Target, the ribosome maturation factor RimM from Ignavibacteriota: MNEYILIAEITSAGKDGYVKIQAKAGFDKLFNKISEVYLDFWNQKKLFEIEDVSAGKISLYVKFKRFEDQRDISLLIGRNIFLLSEQLEELNREAELLPDIVGYKVYQKGLLSGSVVDVFQAPANDVIVFIDNNGKEILLPYVLSIFEKIDLENKILILNPEYGVGIDED

Starting design, a 72-residue helical minibinder: MSEEVREIIERVEDVAEKYEENPEAVSPLDIEVLFLLAGTYVEMSEEGKERYADRLRRNLEDILSRLEEKLA

Co-folded model of the target and the binder:
């Protein structure tokens, strides 16, 4: 059964038709991949299209299609943002179509942490296997939320710095 | 379900409960990673894929130990 998953709240107005959002943990990196979300309007979930996402250093801003001026934006302030569980499953599946990353160097917080030696398939999501600087095998789910960046040109994976059980910790 | 698998799942559930009581102690992303890898571990164990299950178990034990310490 499809469920609405709370992923963020619209907290304030921004410039040029953007609104500031506070994302639930794990969803801030996914907003660039999301084109449609549901907003809660007085006991109803209504579907809205995202025109643009602008990520700052500490802030995430979203522009919704057809919300151009301050009057339009004011209608959005304070509302919760949802995905259907089906949308989230599709986002995770699309991440599994990313290029073959075997051989990529893995960084976290600017430090080289190891290299990817394998990716193996599993029913829900693939699993990344990498070897850290000490030769230890580290397994991670191959999902978008675990990454800050996948750099195809330089063959680098940059792990989300919020992953606190981190690699290369003593 | 084997005893090894049950033991891991019980630890995962305990961590989840402690996380709900003290969510500032760890990143929600750490919890998401724990849940995703635990789910894969159960799947691989049920399918008899022992090599993958053993690798997942070792990683889960490390993650659990780190989270249990942070949530203590």
């Amino acid at each position: 059964m499809n469920e609405y998953i709370l992923i963020a709240e619209i907290t304030s107005a921004g410039k040029d038709g953007y609104v500031k959002i506070q994302a639930k943990a794990g969803f801030d990196k996914l907003f660039n991949k999301i084109s449609e979300v549901y907003l809660d309007f007085w006991n109803q979930k209504k579907l809205f299209e995202i025109e643009d996402v602008s990520a700052g250093k500490i802030s995430l801003y979203v522009k919704f299609k057809r919300f151009e001026d301050q009057r339009d934006i004011s209608l959005l302030i304070g509302r919760n943002i949802f995905l259907l569980s089906e949308q989230l499953e599709e986002l995770n599946r699309e991440a599994e179509l990313l290029p073959d990353i075997v051989g990529y160097k893995v960084y976290q917080k600017g430090l080289l942490s190891g290299s990817v030696v394998d990716v193996f398939q599993a029913p829900a999501n693939d699993v990344i296997v990498f070897i850290d600087n000490n030769g230890k095998e580290i397994l991670l789910p191959y999902v978008l939320s675990i990454f800050e960046k996948i750099d195809l040109e330089n063959k680098i994976l940059i792990l989300n710095p919020e992953y606190g059980v981190g690699i290369d910790e003593d | 379900m084997s005893e090894e698998v049950r033991e891991i799942i019980e630890r995962v559930e305990d961590v989840a409960e402690k996380y709900e009581e003290n969510p500032e102690a760890v990143s929600p992303l750490d919890i998401e990673v724990l849940f995703l890898l635990a789910g894969t571990y159960v799947e691989m164990s049920e399918e008899g894929k022992e090599r993958y299950a053993d690798r997942l178990r070792r990683n889960l034990e490390d993650i659990l130990s780190r989270l249990e310490e942070k949530l203590a």

The binder's second and third helices lay across RimM's strands around Phe120 and Leu139–Pro141, a helix bearing Ser145 and Ile146, and a loop through Tyr163 and Val165. All mutations were in the binder; residues numbered above 72 belong to the target. Structures were predicted and outcomes scored from their interfaces, with nothing measured.

## Trial 1

Leucine in place of Val33 and methionine in place of Glu43 underperformed the starting design in silico. Leu33 reached further, to Leu140 and Val165, but the binder's Leu37 lost Leu140, so the extra bulk may have displaced a neighbour.

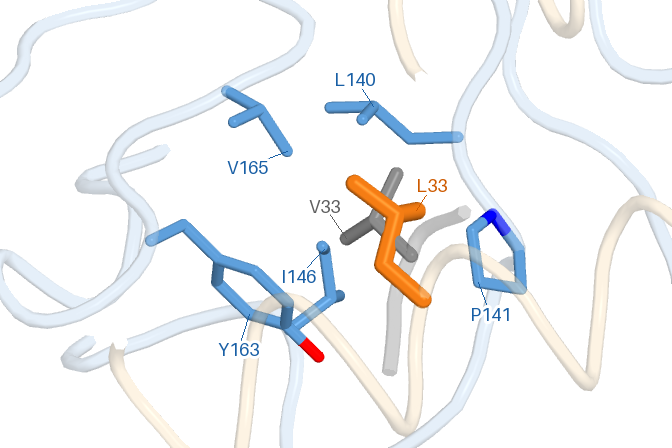
Leucine in place of Val33 near Leu140, Pro141 and Tyr163, with the old side chain gray, the new orange and target residues blue. Throughout, dashed lines are the polar contacts of just the one model drawn; only those that persist from model to model count as bonds in the text.

## Trial 2

Valine in place of both Leu36 and Leu37 was predicted to impair binding severely. No reliable complex emerged. The leucines had covered Leu139–Pro141 and Val143, a surface that shorter side chains perhaps could not reach.

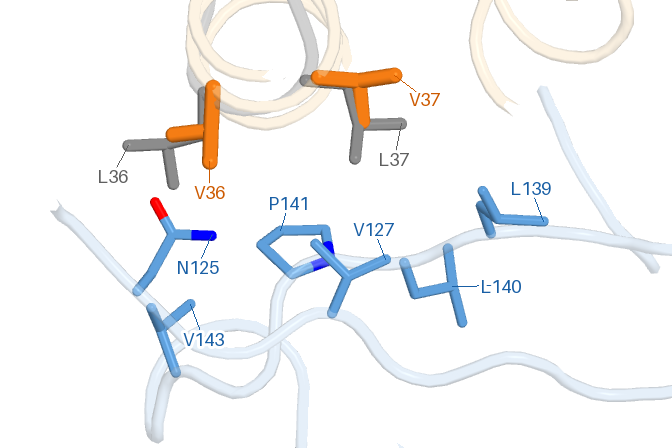
Valines in place of Leu36 and Leu37, near Leu139, Pro141 and Val143.

## Trial 3

Methionine in place of Leu29 and Leu36, isoleucine in place of Val33 and glutamine in place of Glu47 were expected to hurt badly. The binder's placement became uncertain. The mutations kept the face hydrophobic, suggesting that shape mattered around Ile146 and Tyr163.

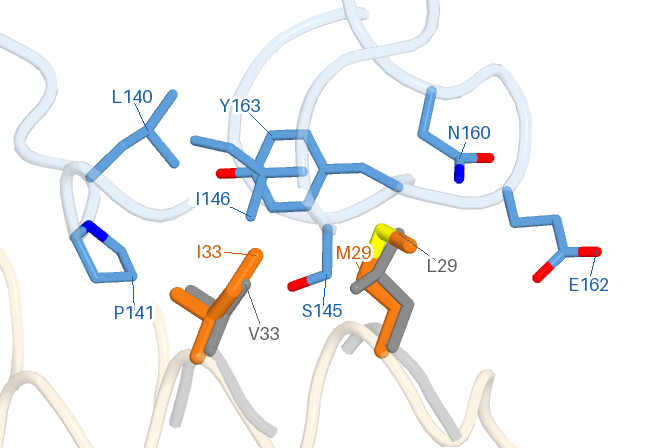
Methionine in place of Leu29 and isoleucine in place of Val33, near Ile146 and Tyr163.

## Trial 4

Arginine in place of Leu36 and asparagine in place of Tyr52 were predicted to improve binding, giving a new running best. Arg36 still lay against Pro141 and Val143 and added a hydrogen bond to Asn125, as its long stem and polar tip allow. Asn52 stayed on Phe120, and the binder's Arg55 gained a salt bridge to Asp118.

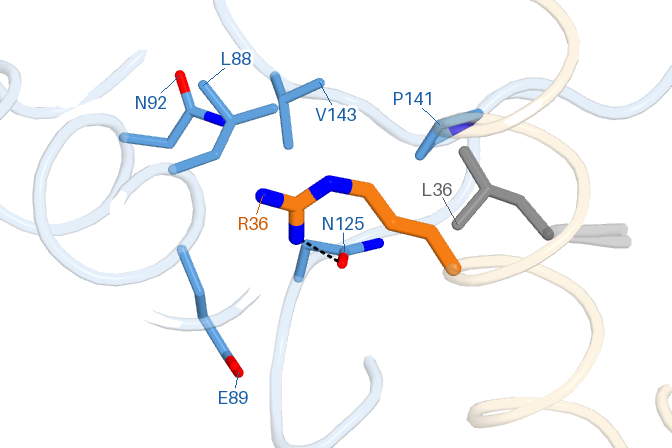
Arginine in place of Leu36, near Asn125, Pro141 and Val143.

## Trial 5

Lysine in place of Asp30 and serine in place of Thr40 were inferior to the running best by the score. Lys30 paired with Asp170 but gave up the hydrogen bond to Gly164's backbone and the contact with Val165, possibly a poor exchange.

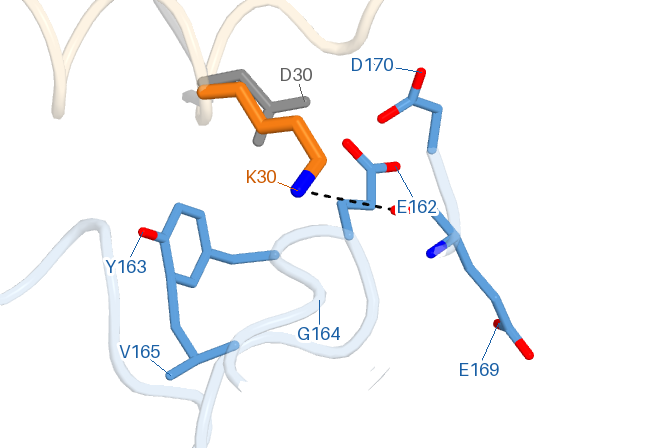
Lysine in place of Asp30, near Gly164, Val165 and Asp170.

## Trial 6

Glutamine in place of Glu20, serine in place of Asp30, threonine in place of Val33 and isoleucine in place of Asn52 were predicted to be strongly deleterious. Ser30 lost the bond to Gly164, while Thr33 set a hydroxyl against Pro141 and Tyr163, where a nonpolar group probably fitted better.

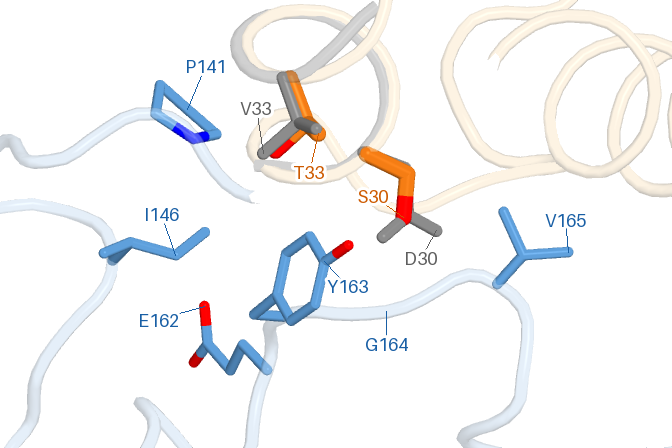
Threonine in place of Val33 and serine in place of Asp30, near Pro141, Tyr163 and Gly164.

## Trial 7

Arginine in place of Glu32, valine in place of Phe35 and lysine in place of Leu37 underperformed heavily in silico. The model found no dependable docking. Glu32 had hydrogen-bonded to Asn92 and Ser145, and Leu37 had rested on Pro141, a nonpolar spot likely unsuited to a charge.

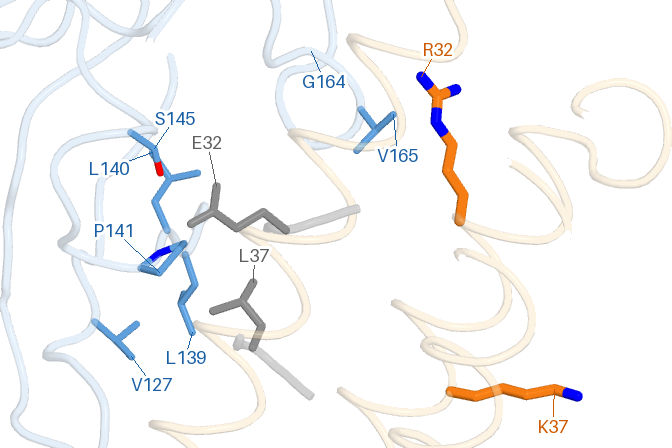
Arginine in place of Glu32 and lysine in place of Leu37, overlaid on the earlier pose near Pro141 and Ser145.

## Trial 8

Histidine in place of Glu32, methionine in place of Val33 and asparagine in place of Arg55 were far inferior by the score. Met33 touched more of the target, but His32 only grazed Ser145. The neutral Asn55 kept a hydrogen bond to Glu137 without arginine's salt bridges to it and Asp118.

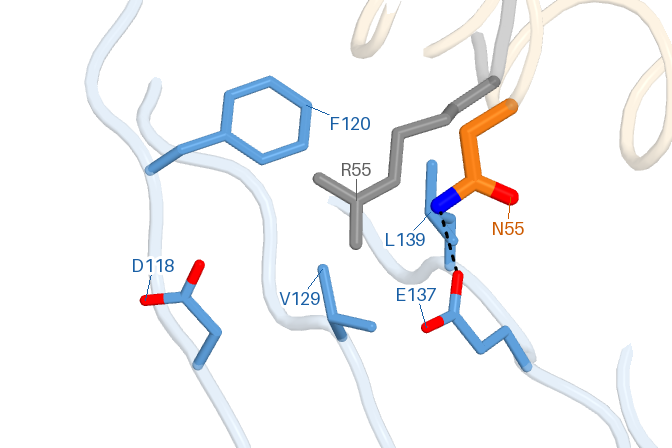
Asparagine in place of Arg55, near Asp118 and Glu137.

## Trial 9

Phenylalanine in place of Tyr19, alanine in place of Pro28, glycine in place of Phe35 and methionine in place of Asn59 outperformed the running best in silico and succeeded it. The first three shed contacts near the target's N-terminus. Met59 traded backbone hydrogen bonds for nonpolar packing on Ile138 and Leu139 that extended to Gly166, a plausible but unisolated source of the gain.

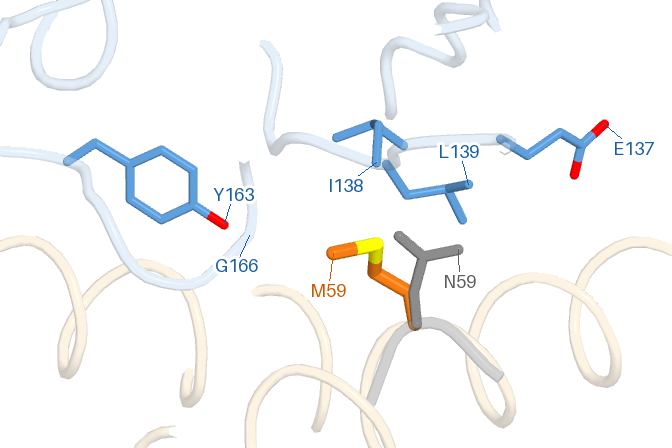
Methionine in place of Asn59, near Ile138, Leu139 and Gly166.

## Trial 10

Asparagine in place of Asp14, alanine in place of Leu29, proline in place of Thr40 and leucine in place of Glu61 were expected to hurt greatly. No convincing complex formed. Alanine probably left Leu29's site by Ile146 and Tyr163 underfilled, and proline may have disrupted the second helix.

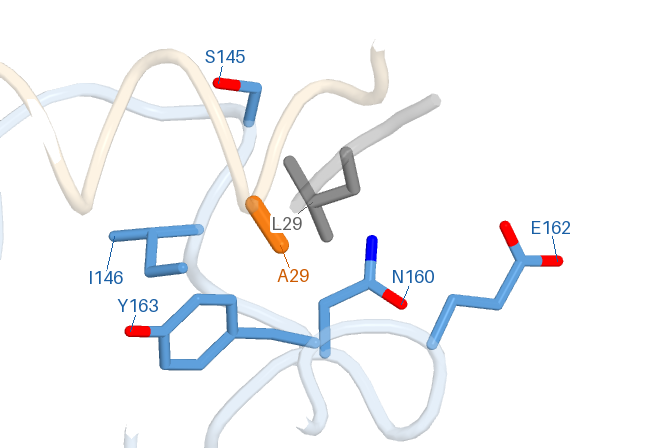
Alanine in place of Leu29, overlaid on the earlier pose near Ile146 and Tyr163.

## Trial 11

Lysine in place of Leu29, asparagine in place of Glu43, aspartate in place of Glu47 and methionine in place of Arg58 were predicted to impair binding sharply. The binding mode was unresolved. Swapping the well-packed Leu29 for a charge seemed the likeliest cause, as the other positions were peripheral.

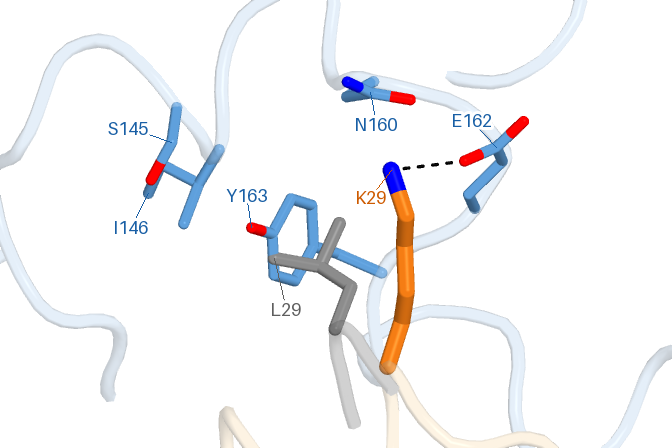
Lysine in place of Leu29, near Ile146, Glu162 and Tyr163.

## Trial 12

Aspartate in place of Ser27, phenylalanine in place of Leu29, tyrosine in place of Leu67 and arginine in place of Lys70 scored far below the running best. Phe29, perhaps too bulky, lost Ser145, Ile146 and Tyr163. Asp27 dropped the hydrogen bond to Glu162's backbone, and Tyr67 merely brushed Val165.

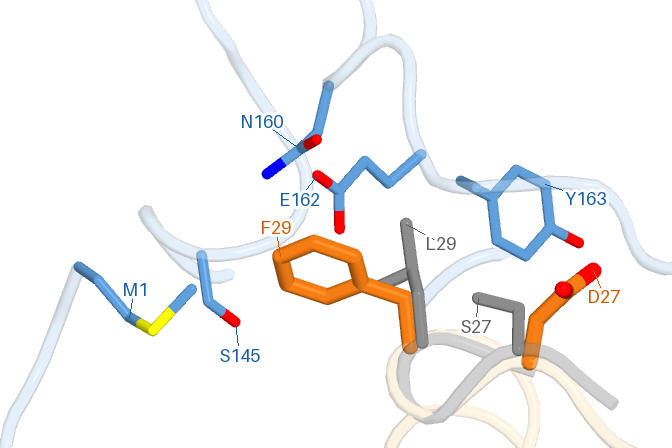
Phenylalanine in place of Leu29 and aspartate in place of Ser27, near Glu162 and Tyr163, with the old binder overlaid on the new pose.

## Trial 13

Isoleucine in place of Leu29, leucine in place of Arg36, methionine in place of Leu37 and asparagine in place of Asp62 were predicted to be deleterious. Met37 broadened its packing, but Ile29 missed Ile146, Leu36 could not bond to Asn125, and Asn62 lost the salt bridge with Lys136.

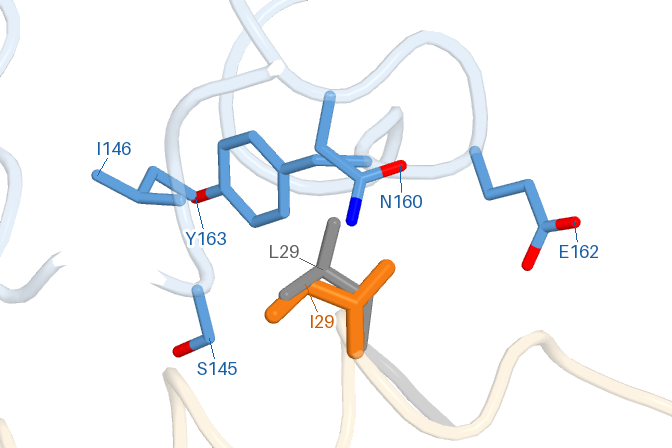
Isoleucine in place of Leu29, near Ile146 and Tyr163, with the old binder overlaid on the new pose.

## Trial 14

Aspartate in place of Glu32, phenylalanine in place of Met44, tyrosine in place of Leu56 and tryptophan in place of Arg66 underperformed by a wide margin in silico. The binder docked differently, with Trp66 leaving Arg66's site at Val165 and Asp168 for Ile146 and Tyr163. Asp32 and Phe44 made no lasting contact.

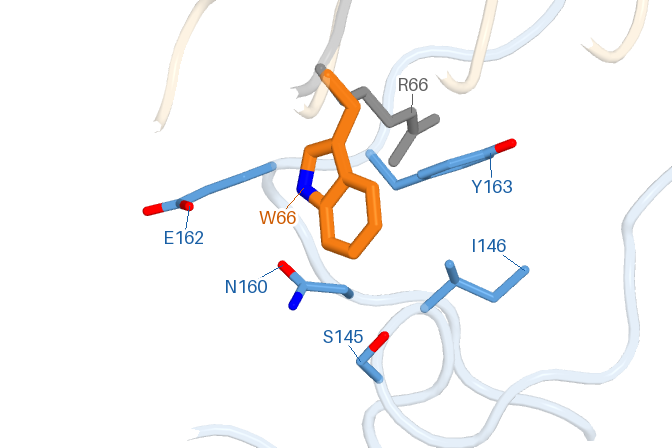
Tryptophan in place of Arg66, near Ile146 and Tyr163, with the old binder overlaid on the new pose.

## Trial 15

Alanine in place of Thr40, leucine in place of Met44 and phenylalanine in place of Asp62 were expected to help, and this design became the running best. Leu44 kept Phe120 and Ala122, while Phe62 exchanged the Lys136 salt bridge for packing on Lys136 and Gly166. The binder's Leu37 gained Leu139 and Leu140, and its Leu56 gained Val127, perhaps because the smaller Ala40 let the helices settle closer.

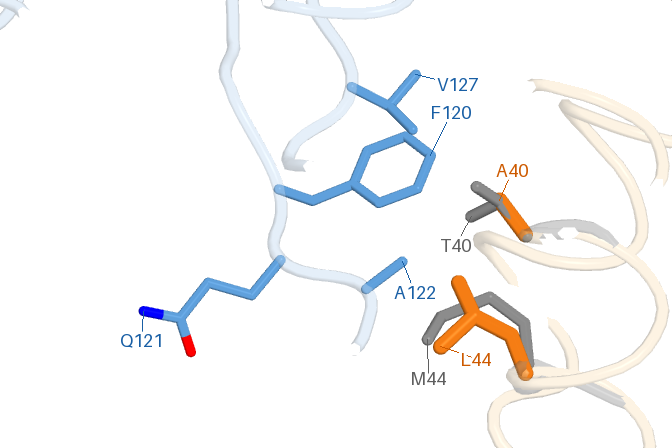
Leucine in place of Met44 and alanine in place of Thr40, near Phe120, Ala122 and Val127, with the old binder overlaid on the new pose.

## Trial 16

Asparagine in place of Ser27, glutamate in place of Asp30, lysine in place of Glu43 and isoleucine in place of Leu67 were inferior by the score. Asn27 and Lys43 preserved the old contacts. The longer Glu30, however, lost the backbone bonds to Gly164 and Val165, and Ile67 left Val165.

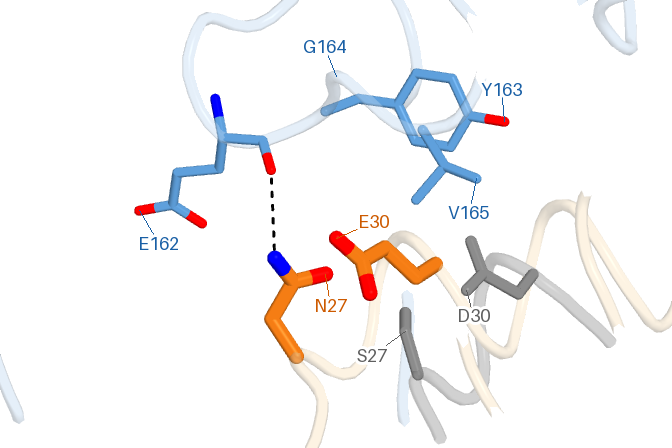
Glutamate in place of Asp30 and asparagine in place of Ser27, near Glu162, Gly164 and Val165.

## Trial 17

Leucine in place of Glu32, tryptophan in place of Arg36, alanine in place of Leu37 and aspartate in place of Asn52 were predicted to impair binding greatly. Trp36 still bonded to Asn125, but Leu32 lost Ser145 and Ala37 no longer reached Leu139–Pro141, likely weakening the hydrophobic centre.

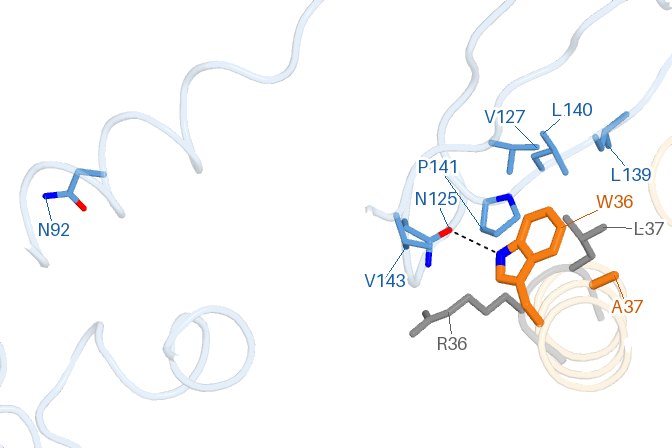
Tryptophan in place of Arg36 and alanine in place of Leu37, near Asn125, Leu139 and Pro141.

## What the predictions favored

The best design overall carried the mutations of trials 4, 9 and 15: MSEEVREIIERVEDVAEKFEENPEAVSALDIEVLGRLAGAYVELSEEGKERNADRLRRMLEFILSRLEEKLA

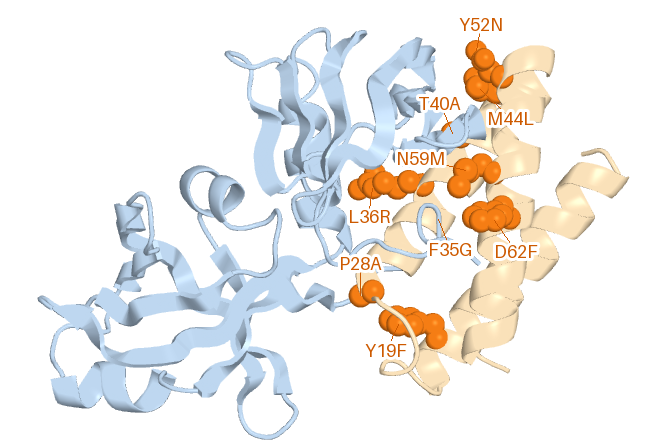
The final complex, with the target pale blue, the binder pale orange and side chains that differ from the start as orange spheres.

This design had a confidently modelled interface and was far superior to the start by the score. Mutations always came in groups, so preferences at single positions remain inferences.

The predictions favored a closely fitted hydrophobic centre on the binder: Leu29 against Ile146 and Tyr163, Val33 against Pro141 and Tyr163, and Leu37 on Leu139–Pro141. Every variant that altered one of these did worse, even when it added contacts. Beside them, the best design had a small residue at 40 and nonpolar ones at 44, 56, 59, 62 and 67, covering Phe120, Leu139, Val165 and Gly166.

Around that centre, the predictions favored polar side chains of the right reach: Ser27, Asp30 and Arg66 for the backbone of the target's Glu162–Glu169 loop, Glu32 for Ser145, Arg36 for Asn125, and Arg55 for Asp118 and Glu137. They argued against resizing the central residues or giving them a charge, against proline within the second helix, and against giving up the hydrogen bonds of Asp30 and Glu32.